Mutating a minibinder against GspM

The target was GspM, a type II secretion system protein from the Burkholderia cepacia complex.

Target sequence: QMTEQANEARSLAAAAQGVAPTGIALRDALTSSLSDHGFAAAQVQVVGNGVQIPLKNAAFPAWTQWVDDVRKQFKVQVAEAHATALKEDGQVDLTVVMQPSSANNK

Starting binder: SPKFRFTVSVPKGAKQALVIAIIAYKLLLVQLGEFPEAARELRRLRKRYRGNYEKFLEEAKKFAEKNGISLEIKED

A model of the two together, with the target as the first chain:
Amino acid sequence: QMTEQANEARSLAAAAQGVAPTGIALRDALTSSLSDHGFAAAQVQVVGNGVQIPLKNAAFPAWTQWVDDVRKQFKVQVAEAHATALKEDGQVDLTVVMQPSSANNK
Amino acid sequence: SPKFRFTVSVPKGAKQALVIAIIAYKLLLVQLGEFPEAARELRRLRKRYRGNYEKFLEEAKKFAEKNGISLEIKED
């Protein structure tokens, strides 16, 4: 059913495509992006307007490429990152906290 | 006090400094990707201390602090 409210919602969603997603929307977007980058088992956890993402036995070069991609695509930044090097070269356990770049209300 | 906190933990080993340097460098570079002058400075720092990973890490910590990033390296 198409109503004035449905049309307004679609218009608002289209206008918001220039604005980075936050919270649940960010979680859903990053979950899909992680799957596309080979991190399909990652569980993205909403923390405020941002997310926390624990990853076990991740290939660090692939992770840095993913972070660089989503930083540009979704205007997010890494607020915290905890990396533990594993015995196998290039593999790490990671916990990353990401937040929208405008989280400081600037 | 810092705006961003990065921690790299590695067990001691023959490649530990190299692994730490690679991780620290990439984390900083990704974070500073929207600031090309800072990113260029970081790339020069890596080139200047190529092969001297311990010295690079000391300078990288100073560079991180200058840019509002707490970079903590934990060994053992």
């Amino acid at each position: 059913q198409m109503t004035e409210q449905a049309n307004e919602a679609r218009s608002l969603a289209a206008a918001a495509q220039g604005v980075a997603p936050t919270g649940i929307a960010l979680r859903d977007a990053l979950t899909s992006s992680l799957s596309d980058h080979g991190f399909a088992a990652a569980q993205v956890q909403v923390v405020g307007n941002g997310v926390q993402i624990p990853l076990k036995n991740a290939a660090f070069p692939a992770w840095t490429q993913w972070v660089d991609d989503v930083r540009k695509q979704f205007k997010v930044q890494v607020a915290e990152a905890h990396a533990t090097a594993l015995k196998e070269d290039g593999q790490v356990d990671l916990t990353v906290v990401m937040q929208p770049s405008s989280a400081n209300n600037k | 006090s810092p705006k961003f906190r990065f921690t790299v933990s590695v067990p001691k080993g023959a490649k530990q400094a190299l692994v730490i340097a690679i991780i620290a460098y990439k984390l900083l570079l990704v974070q500073l990707g929207e600031f090309p002058e800072a990113a260029r400075e970081l790339r020069r720092l890596r080139k200047r201390y190529r092969g001297n990973y311990e010295k690079f890490l000391e300078e990288a910590k100073k560079f991180a602090e200058k840019n509002g990033i707490s970079l903590e390296i934990k060994e053992d």

Every structure and outcome here was computed, and none was measured in an experiment.

The first trial made Q31D in the binder's first helix. Upon this mutation, the complex was predicted to form far less readily. Q31 had rested against target V78 and hydrogen-bonded to its backbone, whereas the variant could not be placed reliably on the target. Aspartate is shorter, charged and unable to donate a hydrogen bond, which probably suited this site poorly. The starting design remained the baseline.

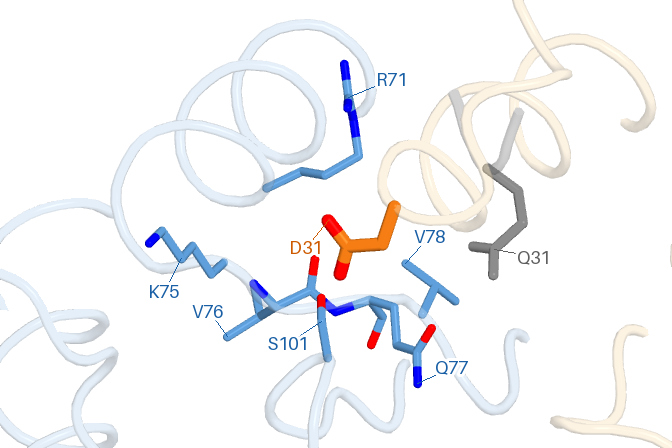
Q31D laid onto the earlier pose near target R71, Q77 and V78, with the old side chain gray, the new one orange and target residues blue. These views use one predicted model apiece and draw its polar contacts as dashes; some don't hold up in repeat predictions, and the text doesn't count them.

Trial 2 tried Q31I. Relative to the baseline, it was predicted to bind worse. Isoleucine kept the contact with target V78, and binder F4 now touched that residue too, but the hydrogen bond was gone. Nonpolar contact apparently could not replace a polar partner for the V78 backbone, and Q31 stayed.

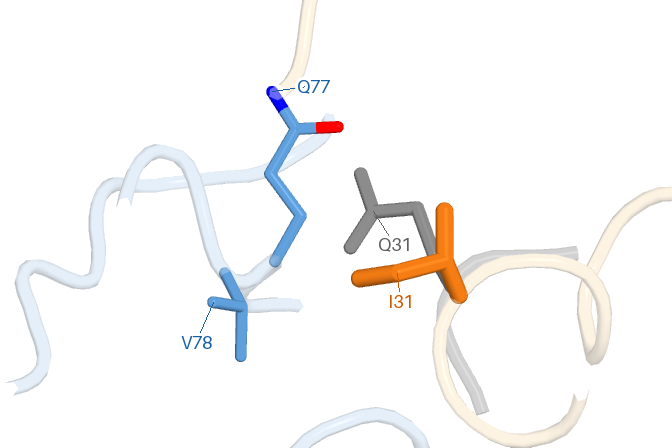
Q31I beside target Q77 and V78.

Trial 3 introduced S9Q in the binder's first strand, and the computed verdict was no change. Like serine, glutamine made backbone hydrogen bonds with target A83 and A85 and lay against T84. Such strand pairing uses main-chain atoms, which may explain why a longer side chain mattered little. The mutation was not kept.

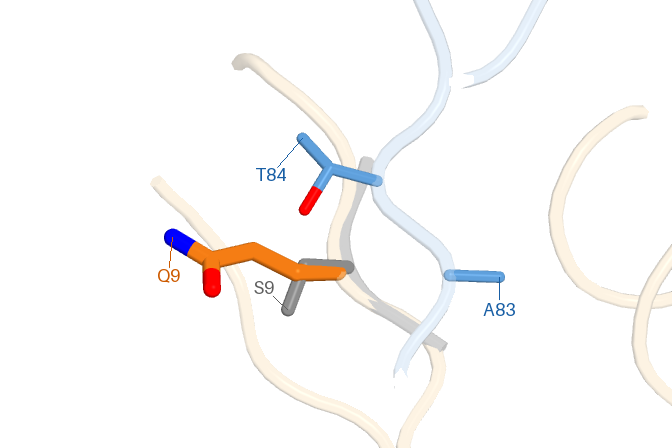
S9Q beside target A83 and T84.

Trial 4 introduced S9E, which gave no real shift in predicted binding. Glutamate preserved serine's contacts and added a hydrogen bond to target H82. However, binder T7 lost its own bond to H82, and binder R5 stopped packing against target E80. The gain and losses may have cancelled, and S9 stayed.

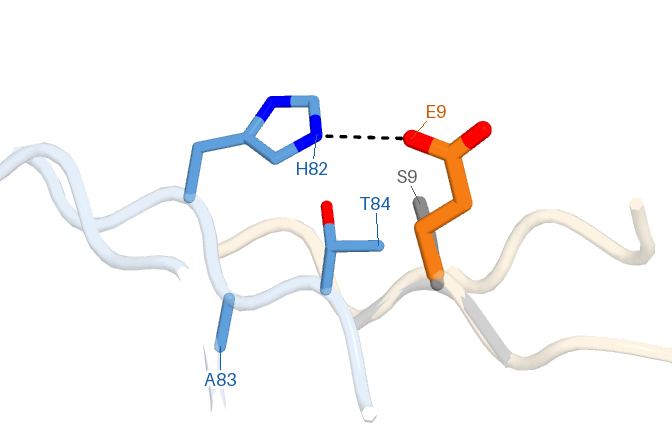
S9E with target H82, A83 and T84.

Trial 5 combined K3Y, I23E and L27M. With these introduced, predicted affinity fell sharply. Binder K3, in a loop, had only grazed target A79. On the first helix, I23 had contacted target F60, A85 and V92, while L27 had nestled against F60 and W63. The variant had no dependable placement. A charge at position 23, facing this hydrophobic patch, was a plausible cause, but the mutations were not separated, and all were discarded.

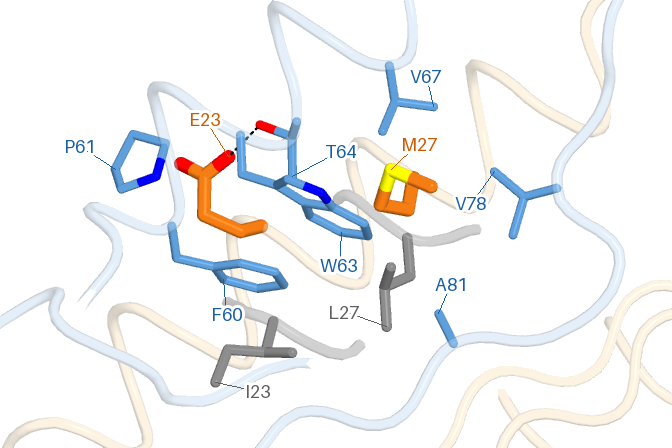
I23E and L27M near target F60, W63, T64 and V67.

Trial 6 combined T7N, L27V and E34D. Their effect on predicted binding was severely detrimental. In the binder's strand, T7 had paired with target A81 and A83 and had both touched and hydrogen-bonded to H82. Binder E34, in the loop after the first helix, had formed a salt bridge with target R71. Again no trustworthy arrangement emerged. Asparagine favors strands less than threonine does, and valine and aspartate have shorter reach than the residues they replaced, so any of them could have contributed. None was kept.

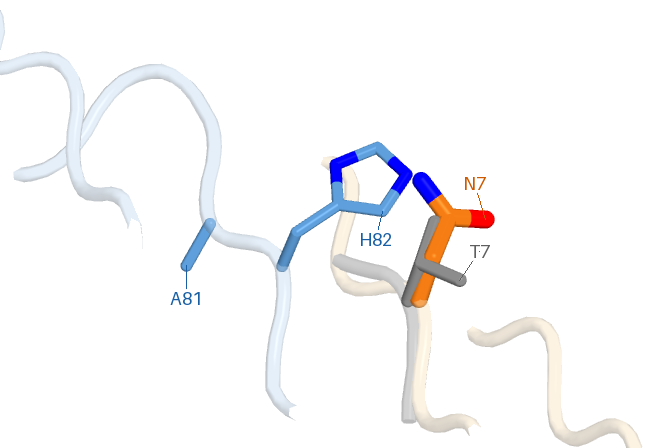
T7N beside target A81 and H82.

Trial 7 made G33A at the end of the binder's first helix. Upon this mutation, the complex was predicted to form more readily. Glycine had scarcely reached target R71, whereas alanine sat against it, although binder R5 lost its packing against target E80. The added methyl group probably supplied useful contact, and alanine's preference for helices may also have helped. This design became the baseline.

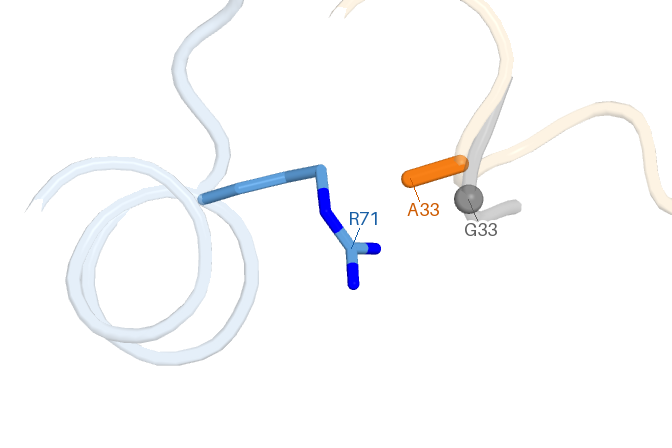
G33A beside target R71.

Trial 8 tried E34G. Relative to the new baseline, it was expected to bind about the same. In this background binder E34 no longer formed its salt bridge and only brushed target R71, as did glycine. Removing the side chain therefore seemed to sacrifice little. The baseline was unchanged.

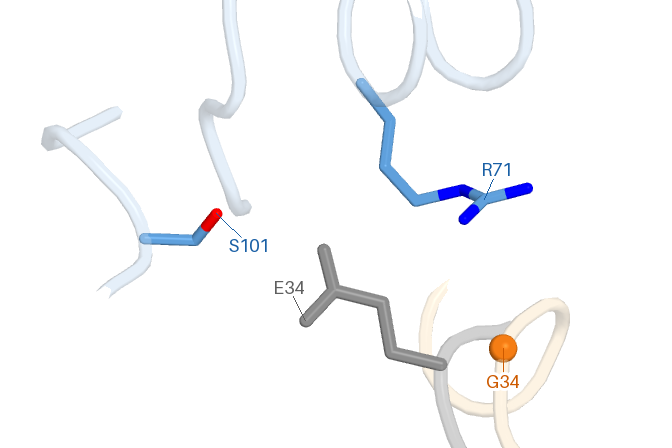
E34G near target R71 and S101.

Trial 9 introduced L27K alone, and the computed verdict was severe impairment. Leucine had fitted against target F60 and W63, but with lysine the binder found no convincing position. Burying a charge against these aromatic rings would be costly, the likely reason that this single mutation did so much harm. L27 stayed.

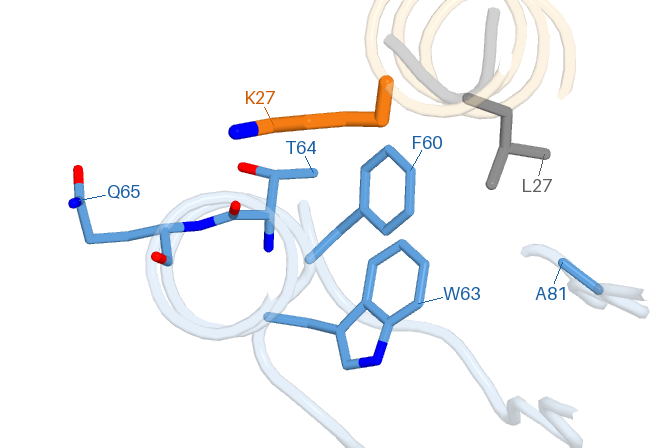
L27K laid onto the earlier pose near target F60, W63 and T64.

Trial 10 introduced E34Q, which brought an improvement in predicted binding. Where glutamate had made only glancing contact with target R71, glutamine settled against it. Since neither the glutamate nor glycine had engaged R71 well in this background, close contact appeared to matter more than opposite charge. E34Q joined G33A in the baseline.

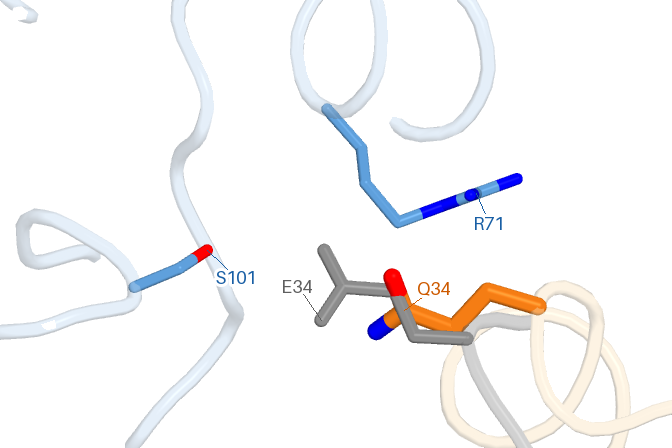
E34Q near target R71 and S101.

Trial 11 made R46Y in the binder's second helix. With it introduced, predicted affinity held steady. Neither arginine nor tyrosine had any lasting contact with the target, consistent with a position outside the interface. The mutation was not kept.

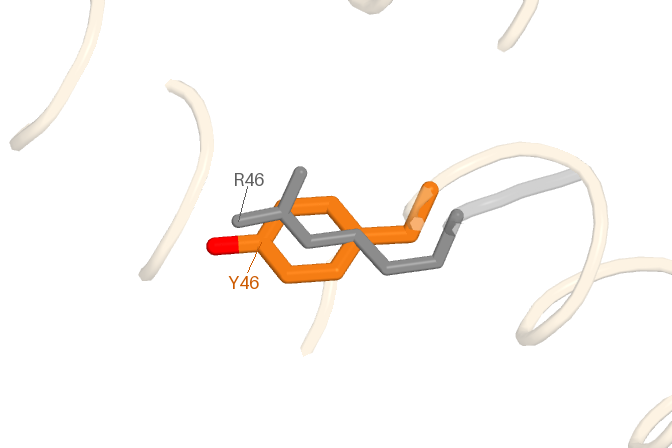
R46Y, with no target residue close enough to be drawn.

Trial 12 combined R5V, I23T and L27Q. Their effect on predicted binding was strongly detrimental. Binder R5 had paired through its backbone with target A79 and A81, I23 had touched F60 and A85, and L27 had touched F60 and W63. The variant could not be positioned with any certainty. Valine generally suits a strand, so suspicion fell on the polar replacements facing the hydrophobic patch, though no single mutation could be blamed. All were discarded.

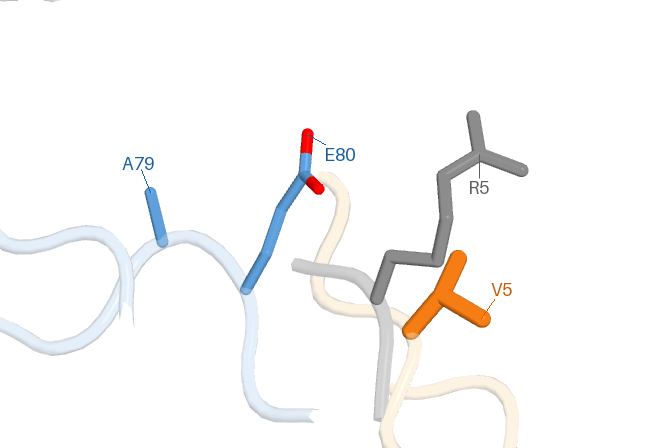
R5V laid onto the earlier pose beside target A79 and E80.

Trial 13 combined F4T, S9G and K15H. Upon these mutations, the complex was predicted to form more readily. In the binder's strand, F4 had lain against target Q77 and A79, while T4 instead touched V78 and hydrogen-bonded to its backbone. G9 kept the pairing with target A83 but gave up serine's contacts with A85 and T84. Position 15, in a loop, had no steady target contact as either residue.

The changes spread further. Binder P11 came against target T84, binder D76 hydrogen-bonded to target H82, and binder V30 regained a hydrogen bond, involving the backbone, to target R71. Meanwhile, binder T7 lost its hydrogen bond to H82, and binder Q31 lost its bond to the V78 backbone, a role that T4 may have taken over. No mutation could be credited alone, and all three entered the baseline.

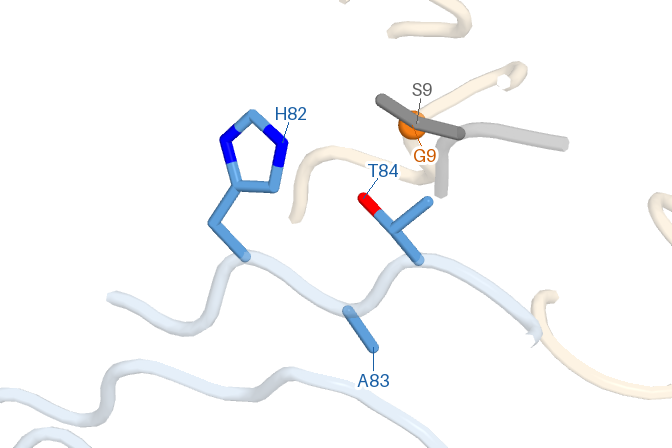
S9G with target H82, A83 and T84.

Trial 14 tried G9E. Relative to the baseline, it was predicted to bind worse. Glutamate restored the pairing with target A85 and the contact with T84, and it hydrogen-bonded to H82. Yet the contacts just gained by binder P11, V30 and D76 disappeared. Glutamate had been neutral as a replacement for serine, so its cost here probably came from disturbing an arrangement that the earlier design lacked. G9 stayed.

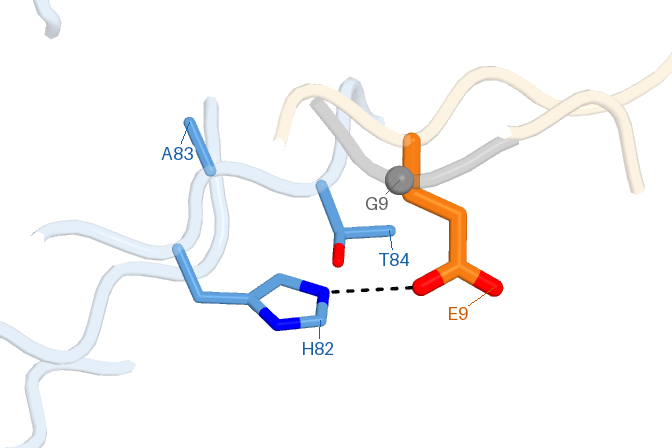
G9E with target H82, A83 and T84.

Trial 15 introduced T7V in the binder's strand, and the computed verdict was no change. Valine kept the backbone pairing with target A81 and A83 and the contact with H82. The two side chains share a branched shape, and threonine no longer hydrogen-bonded to H82, so its hydroxyl seemed dispensable. T7 was retained.

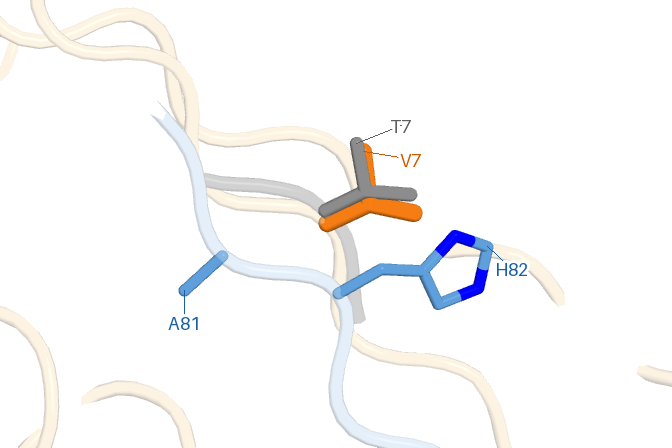
T7V beside target A81 and H82.

Trial 16 introduced K3H in the loop before that strand, which gave no appreciable shift in predicted binding. Histidine, like lysine, only skimmed target A79, suggesting that neither contributed much. The mutation was not kept.

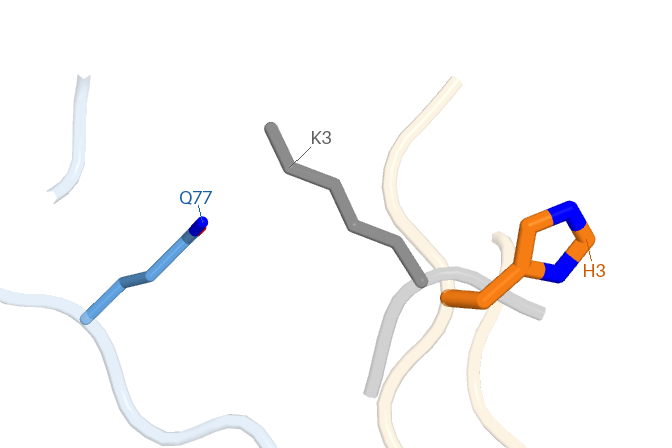
K3H near target Q77.

The best design was therefore the one from trial 13, carrying F4T, S9G, K15H, G33A and E34Q. It was predicted to bind far better than the starting binder, and its interface was modelled with confidence.

Final binder: SPKTRFTVGVPKGAHQALVIAIIAYKLLLVQLAQFPEAARELRRLRKRYRGNYEKFLEEAKKFAEKNGISLEIKED

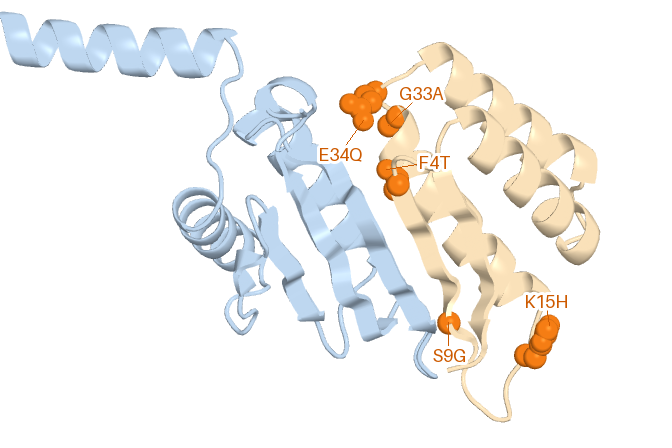
The whole final complex, with the target pale blue, the binder pale orange and side chains that differ from the start as orange spheres.

Overall, the predictions favored a binder that paired a strand with the target's V78 to A85 strand and laid a helix across its hydrophobic patch. Binder positions 5, 7 and 9 supplied the backbone pairing, with F6 against target V78 and A81. Threonine or valine served at position 7. Glycine was preferred to glutamate at position 9 once binder P11 and D76 engaged target T84 and H82. The target's V78 backbone appeared to want a hydrogen-bonding partner, first binder Q31 and later T4.

On the helix, the predictions favored hydrophobic I23 and L27 against target F60, with L27 also meeting W63, K26 lying along F60, and V30 covering T64 and V67. Near target R71, they favored alanine at binder position 33 and neutral glutamine at 34. They argued against lysine at 27 and against aspartate or isoleucine at 31 while Q31 bonded to V78. Less certainly, since the evidence came from combined mutations, they discouraged polar residues at 23 and other replacements of L27.